# Side-chain substitutions in an antibody Fv designed against a mussel neurotrypsin-like protein

## The starting design

The starting design is an antibody Fv whose heavy chain (HC) and light chain (LC) both rest against a surface made mostly of loops. The target is neurotrypsin-like isoform X2 from Dreissena polymorpha, possibly a single domain of it. All structures and effects on binding described here are computed predictions, not measurements.

Target sequence: MKIFSDIIMADLADNCVAKGNIRLCNGSNSSSGRVEVLINGQWGTVCDDSWNEACAQVTCRMFGFTNGSGVSQAYFGPGFGQILMDDTLCSGNETSLFDVTYTSTHNCNHQEDSGVNCFDN

Starting design: VH: QVQLQESGPGLVKPSETLSVTCTVSGGSVITDYDHWGWIRQPPGKGLEWIGSINSRLIPFYNPSLKSRVTISVDTSKNQFSLKLSSVTAADTAVYYCARRKNATDDDSGVHYPTGFTHWGQGTLVTVSS VL: DIQMTQSPSTLSASVGDSVTITCRASQSIKIKVAWYQQKPGKAPKLLIYKNKKLASGVPSRFSGSGSGTEFTLTISSLQPDDFATYYCQQESYLSSTFGQGTKLEIK

Backbone model:
């Protein structure tokens, strides 16, 4: 039945591993996924316009990895809800993605959601 | 280099499931970032993207076909496959498999999609009684 | 879902001419467009990706331009080998939709 299948698929497709106010969703394991952030009580995504290797490294360190690579264009599938960060200005030395300069004003859609593949050196 | 070849049934009866397989040679179907896609072209008509599957086995489907499409990978045979259920005459087309090579942005270092860089020769599948 | 609309459907031109094919997206796709050439009985061939980057082996008389919702493929100094059908495509993992095609006929 389509309705029942859609409900089951939606539940399984949004598997997330959270750490505080940040989570990785729809990855094959706990070391990868679409980056989502919790701001003002709502989970949302990060646009890939200024997403770079430094942002990926900062993000992956928040999850306890030493390094990471960035992906763009909703590699791990689109998120739902708001796109809460854009134009993230990561130097690579930040302890948290929430400490970087960013904007909530954007020209993005969920085809531009950012992701990471985290790993240890 | 990487080559793609479709293998399909030629003829499928209405209401049955159309199945086409793409064999990858000169490289692995398992990659770090590439996508493997299916595109079809009804005779005399334009190209229609059916769907793709990424290296993490996450499928992306054309919304107009999503309810009938499954794309899968068989790593032991170095193949990826398309299944399209409940076919009608409107599904008669040349079916292409294709590789979307991923690229790294020189400035940002992140991975982004390109277009479909490698194509099979295509295989005609006719839906008829 | 983002639709890609090409114009014109058919275009006639002479060898040596420059022609422009237009592709419009129903929503902004920034610069995420690819262009393909397809000759009868053959698979499509990637010409341009990321709006303006030439694929390997593609002559420089092919160029892409535009941004947002409107994109153009320009073929300068048309050659007899350029007789083909041309497609634009959105470069998105989520929706890799093609335009309906433009047939270029050389007179």
């Amino acid at each position: 039945m389509k309705i029942f299948s859609d409900i089951i698929m939606a539940d399984l497709a949004d598997n997330c591993v959270a750490k505080g106010n940040i989570r990785l969703c729809n990855g094959s394991n706990s070391s990868s996924g679409r980056v989502e952030v919790l701001i003002n009580g709502q989970w949302g995504t990060v646009c890939d316009d200024s997403w770079n290797e430094a942002c990926a490294q900062v993000t992956c360190r928040m999850f306890g990895f030493t390094n990471g690579s960035g992906v763009s264009q909703a590699y791990f599938g689109p998120g739902f809800g708001q796109i809460l960060m854009d134009d993230t200005l990561c130097s690579g030395n930040e302890t948290s993605l929430f400490d970087v300069t960013y904007t909530s004003t954007h020209n993005c859609n969920h085809q531009e959601d950012s992701g990471v593949n985290c790993f240890d050196n | 280099q990487v080559q793609l070849q479709e293998s399909g049934p030629g003829l499928v009866k209405p209401s049955e499931t159309l199945s086409v397989t793409c064999t990858v040679s000169g490289g692995s179907v398992i990659t770090d970032y590439d996508h493997w896609g299916w595109i079809r072209q009804p005779p005399g008509k334009g190209l229609e993207w059916i769907g793709s599957i990424n290296s993490r086995l996450i499928p992306f489907y054309n919304p107009s076909l999503k309810s009938r499409v499954t794309i899968s990978v068989d790593t032991s045979k170095n193949q990826f496959s398309l299944k399209l259920s409940s076919v009608t005459a409107a599904d008669t087309a040349v079916y292409y498999c294709a590789r979307r090579k991923n690229a790294t942005d020189d400035d940002s270092g992140v991975h982004y999609p390109t277009g479909f860089t490698h194509w099979g020769q295509g295989t005609l599948v006719t839906v008829s009684s | 879902d983002i639709q890609m609309t090409q114009s014109p459907s058919t275009l006639s031109a002479s060898v040596g001419d420059s022609v422009t094919i237009t592709c419009r997206a129903s929503q902004s796709i920034k610069i995420k467009v690819a262009w393909y050439q397809q000759k009868p009985g053959k698979a499509p061939k990637l010409l341009i990706y990321k709006n303006k980057k030439l694929a390997s082996g593609v002559p420089s008389r092919f160029s892409g331009s535009g941004s947002g919702t409107e994109f153009t493929l320009t073929i300068s100094s048309l050659q007899p080998d350029d007789f083909a059908t041309y497609y634009c495509q959105q470069e998105s993992y989520l929706s890799s939709t093609f335009g309906q095609g433009t047939k270029l006929e050389i007179k």

Residues are numbered sequentially along each chain, not by an antibody scheme. Binder residues are labelled HC or LC, and unlabelled residues belong to the target.

The Fv gathers around the target segment from G70 to P78. Y75 is surrounded by HC Y33, HC N54, HC S55 and LC Y93, while HC I58 and HC R56 reach toward F76 and N117, respectively. CDR-H3 makes main-chain hydrogen bonds to E53, G70 and S72. LC L94 lies against A74, P78 and Q111, and LC K30 pairs with the acidic D49 and E112.

Each round tests one substitution against the reference, meaning the best design so far.

## Round 1: HC I58T

HC I58T places a smaller, polar side chain in CDR-H2, where isoleucine packs against F76. With this substitution, binding is predicted to weaken, and the reference is kept. The variant has no reliable pose from which to read contacts, but threonine plausibly offers the aromatic ring too little nonpolar surface.

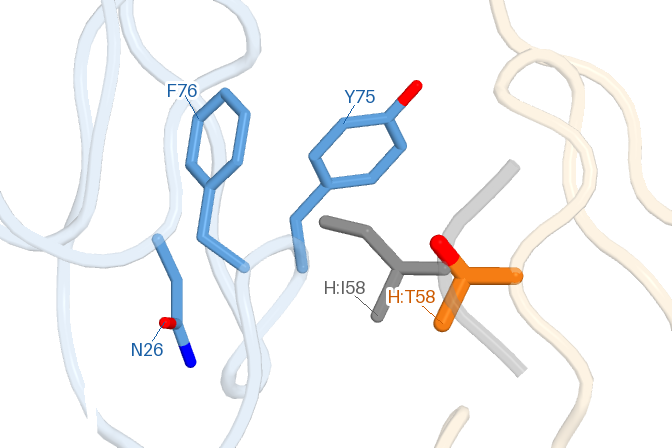
HC I58T near target N26, Y75 and F76, with the old side chain in gray, the new one in orange and target residues in blue. These views use one predicted model apiece and draw its polar contacts as dashes; the text goes by what most predictions agree on, which may be fewer bonds.

## Round 2: HC F60Y

HC F60Y adds a hydroxyl to a CDR-H2 ring that only grazes A74, Y75 and G77. The prediction points to a loss of affinity, so phenylalanine stays. No dependable pose emerges, and the sparse original contacts do not explain the result.

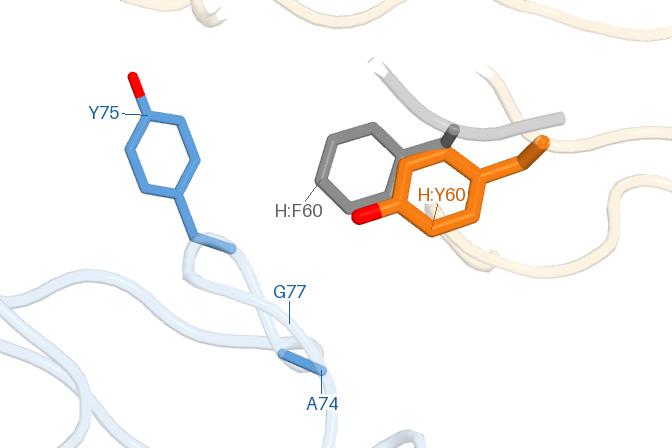
HC F60Y with target A74, Y75 and G77.

## Round 3: HC N54L

HC N54 in CDR-H2 packs on Y75 and hydrogen-bonds to its backbone. N54L exchanges the amide for a hydrocarbon of similar size. Compared with the reference, the variant is predicted to bind far worse and is set aside. Its placement is uncertain, but a leucine side chain cannot form the hydrogen bond, which probably helps anchor the loop.

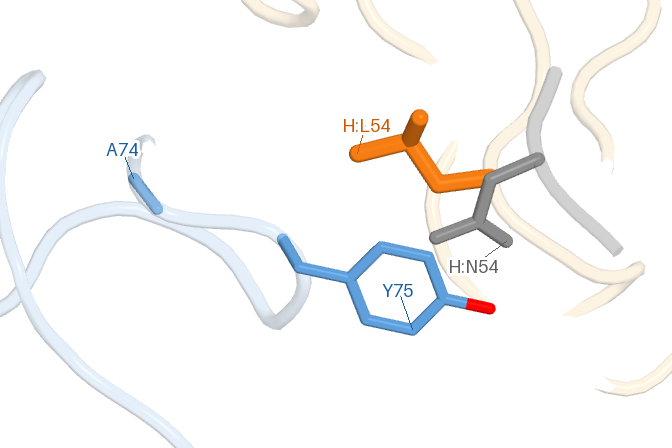
HC N54L beside target A74 and Y75.

## Round 4: HC Y112E

HC Y112E replaces a CDR-H3 tyrosine, in slight contact with S72, with an acidic residue. Introduced into this binder, it is a large predicted improvement, and the variant becomes the reference.

The glutamate also makes only slight contact with S72. Elsewhere, HC Y33 gains a hydrogen bond to N117, while LC K32 loses its hydrogen bond and packing with Q73. The substitution may act indirectly, through the shape of CDR-H3 or the seating of the Fv, since its own contacts do not account for the gain.

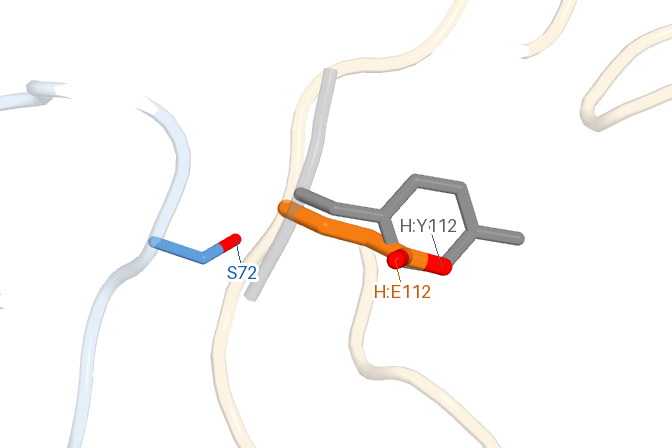
HC Y112E next to target S72.

## Round 5: HC P113R

HC P113R puts a long, positively charged side chain in place of the CDR-H3 proline that packs on Q73. Binding is expected to weaken greatly, and the reference is unchanged. The variant cannot be placed with confidence. Proline restricts the backbone, so it may help hold the neighbouring HC H111 in position to bond with the target's main chain.

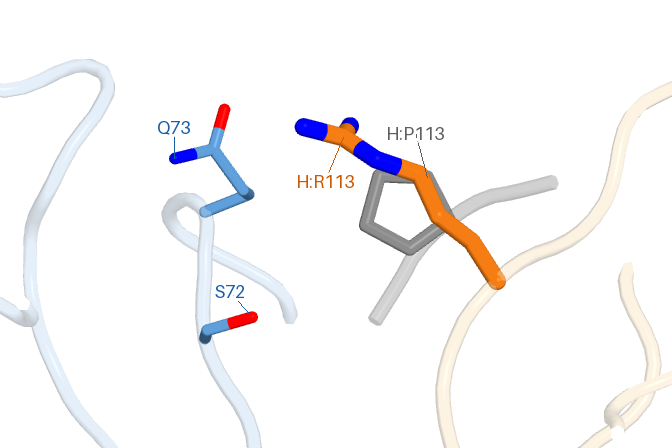
HC P113R laid onto the earlier design's pose, with target S72 and Q73.

## Round 6: HC N54I

HC N54I introduces a beta-branched hydrophobic residue where asparagine contacts Y75 and bonds to its backbone. The computation indicates a large loss of affinity, and asparagine is retained. Again there is no trustworthy pose. Two differently shaped hydrocarbons now fare alike, which suggests that the missing polar group matters more than the branching.

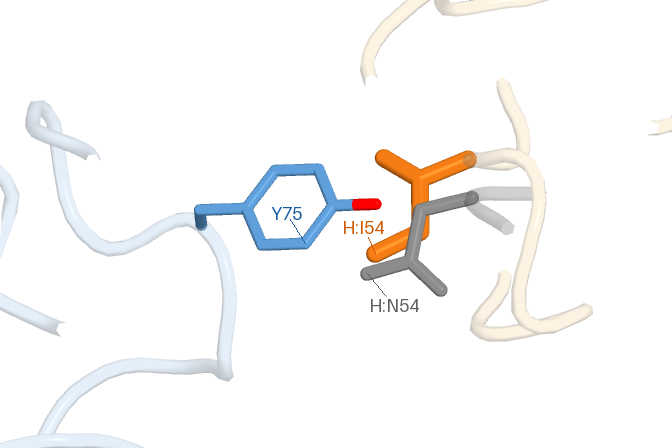
HC N54I beside target Y75.

## Round 7: HC R56F

In the current reference, HC R56 of CDR-H2 packs on F76 and hydrogen-bonds to N117. R56F replaces it with an uncharged aromatic ring. The variant is predicted to bind better and becomes the reference, now carrying HC Y112E + HC R56F.

The hydrogen bond is gone, but the ring packs against S28, Y75, F76 and N117. A rigid, nonpolar side chain probably suits this partly aromatic patch better than a flexible, charged one that is costly to strip of water.

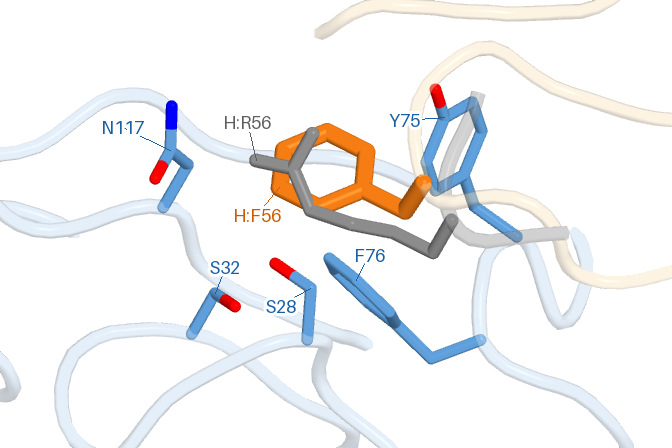
HC R56F among target S28, S32, Y75, F76 and N117.

## Round 8: LC K30R

LC K30R exchanges one basic residue for another in CDR-L1, where lysine forms salt bridges with D49 and E112. The change is predicted to be roughly neutral for binding and is not carried forward. Arginine makes the same two salt bridges, suggesting that this acidic pair accepts either form of positive charge.

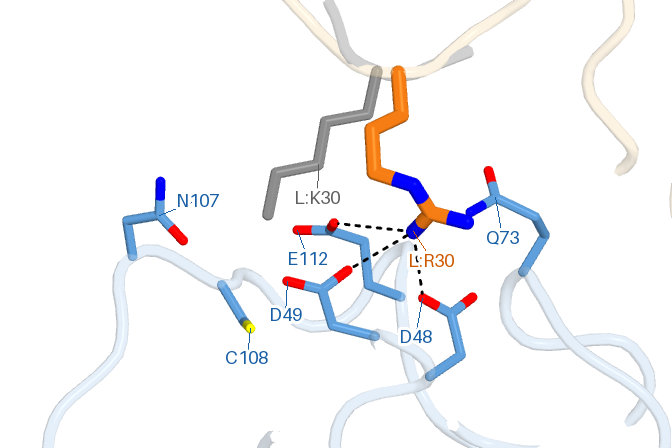
LC K30R with target D48, D49, Q73, N107, C108 and E112.

## Round 9: HC P113R

HC P113R is now made in the reference containing HC F56, where the proline still packs on Q73. Binding is predicted to become much weaker, so proline remains.

This time a pose is available, and arginine also packs on Q73. HC Y33 gains packing on N117 and HC F60 on G77. However, HC H111 loses a backbone hydrogen bond to S72, HC S55 its bond to Y75, and HC F56 its packing on N117. These scattered changes fit the idea that proline supports the loop's shape and the seating of the Fv.

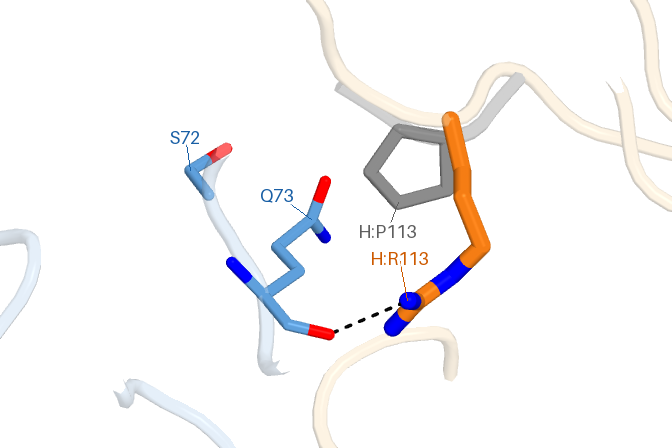
HC P113R with target S72 and Q73.

## Round 10: LC L94Y

LC L94Y enlarges the CDR-L3 side chain that rests on A74, P78 and Q111. The prediction signals reduced affinity, and leucine is kept. Tyrosine touches the same three residues, and HC I58 gains contact with N26. These contacts show no obvious defect, though a flat ring may fit the site less well than a compact, branched chain.

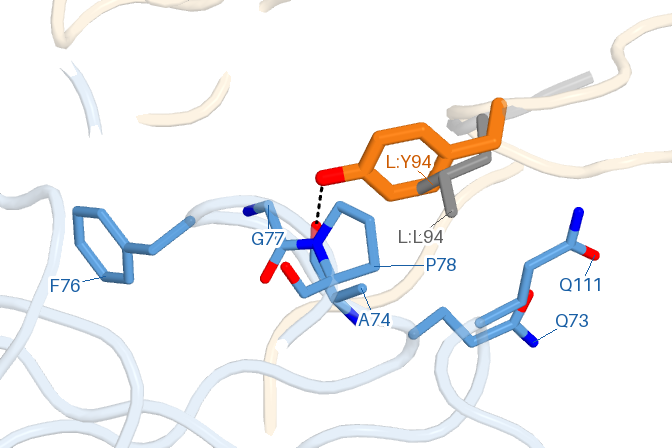
LC L94Y, with the old binder laid onto the new pose, near target Q73, A74, F76, G77, P78 and Q111.

## Round 11: HC S55D

HC S55D introduces a carboxylate in CDR-H2, where serine hydrogen-bonds to Y75. Predicted binding is about equal to that of the reference, which stands. Aspartate only brushes Y75, while HC Y33 gains packing on N117. The serine's hydrogen bond therefore seems dispensable, or its loss is offset by the new packing.

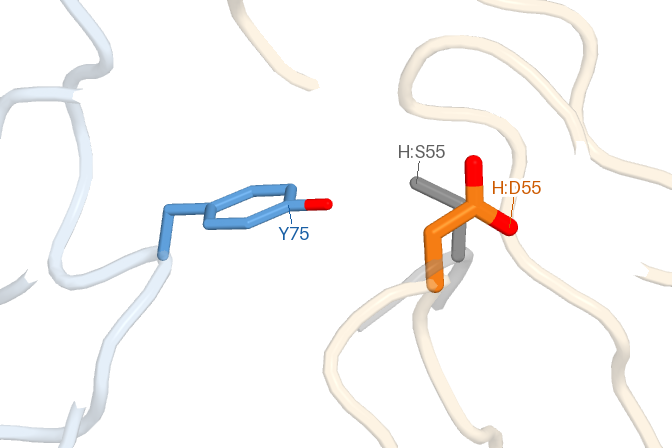
HC S55D beside target Y75.

## Round 12: LC L94F

LC L94F substitutes an aromatic ring without a hydroxyl for the leucine on A74, P78 and Q111. In this binder it is a large predicted setback and is not adopted.

Phenylalanine keeps all three partners. HC Y33 gains packing on N117 and HC S55 loses its bond to Y75, but the same exchange accompanied little change in round 11. Poor accommodation of a ring is a likelier cause, although the contacts do not explain why phenylalanine fares worse than tyrosine.

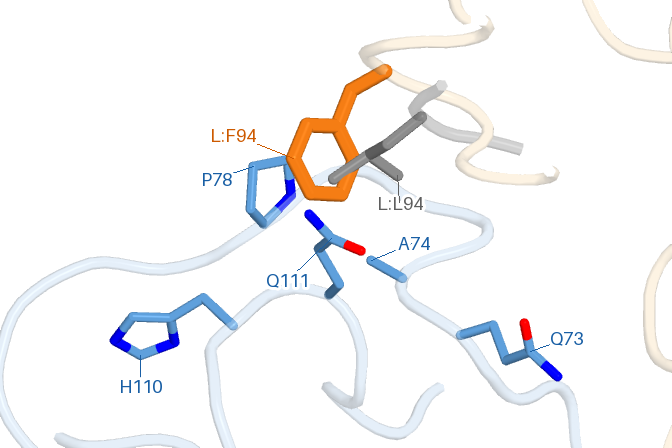
LC L94F with target Q73, A74, P78, H110 and Q111.

## Round 13: LC L94E

LC L94E brings a negative charge to the position where leucine covers A74, P78 and Q111. Binding is expected to weaken, and the reference is again retained. Glutamate packs on P78 and Q111 but no longer on A74. Together with the aromatic variants, this suggests that the site prefers a nonpolar side chain of about leucine's size and shape.

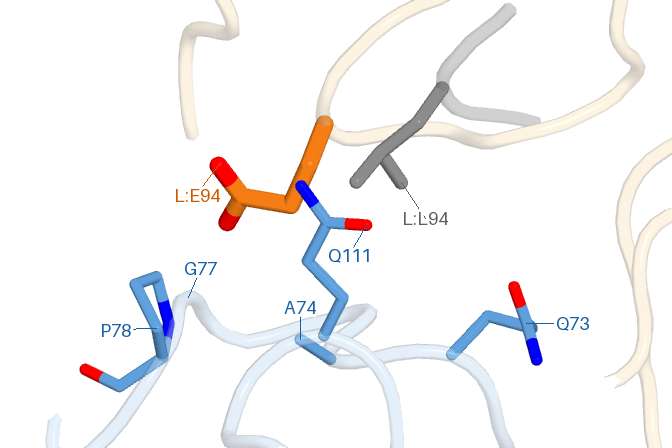
LC L94E with target Q73, A74, G77, P78 and Q111.

## Round 14: HC N54D

HC N54D keeps the shape of the asparagine that packs on Y75 and bonds to its backbone, but turns the amide into a carboxylate. A large loss of affinity is predicted, so the substitution is discarded.

No reliable pose is obtained. Aspartate is polar, yet like leucine and isoleucine it lacks a side-chain hydrogen-bond donor. All three results would follow if asparagine donates a hydrogen bond to the backbone carbonyl of Y75.

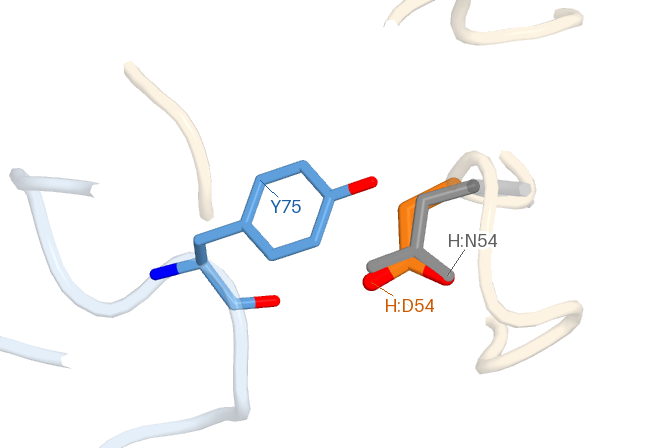
HC N54D laid onto the earlier design's pose, with target Y75.

## The resulting design

The best design overall carries HC Y112E + HC R56F. It is predicted to bind far better than the starting design, and its interface is modelled with confidence.

Final design: VH: QVQLQESGPGLVKPSETLSVTCTVSGGSVITDYDHWGWIRQPPGKGLEWIGSINSFLIPFYNPSLKSRVTISVDTSKNQFSLKLSSVTAADTAVYYCARRKNATDDDSGVHEPTGFTHWGQGTLVTVSS VL: DIQMTQSPSTLSASVGDSVTITCRASQSIKIKVAWYQQKPGKAPKLLIYKNKKLASGVPSRFSGSGSGTEFTLTISSLQPDDFATYYCQQESYLSSTFGQGTKLEIK

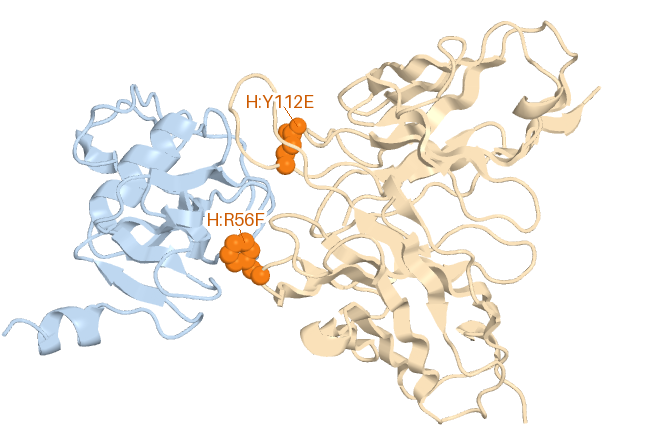
The whole final complex, with the target in pale blue, the binder in pale orange and the side chains that differ from the start as orange spheres.

## What the target wants from a binder

The predictions favor a binder that encloses Y75 and F76. That means an amide at HC 54 for the backbone of Y75, an aromatic ring at HC 56 and a hydrophobic side chain at HC 58. HC Y33, HC H35 and LC Y93 also pack on Y75, although they were not varied. HC 55 accepts serine or aspartate.

In CDR-H3, the modelled interface relies on main-chain hydrogen bonds from HC S108 and HC H111, apparently supported by proline at HC 113. Glutamate is strongly preferred to tyrosine at HC 112, for reasons the contacts leave open. On the light chain, the predictions favor leucine at LC 94 and accept either lysine or arginine at LC 30, opposite D49 and E112.

The predictions argue most strongly against leucine, isoleucine or aspartate at HC 54, arginine at HC 113 and phenylalanine at LC 94. They also disfavor tyrosine or glutamate at LC 94, threonine at HC 58 and tyrosine at HC 60.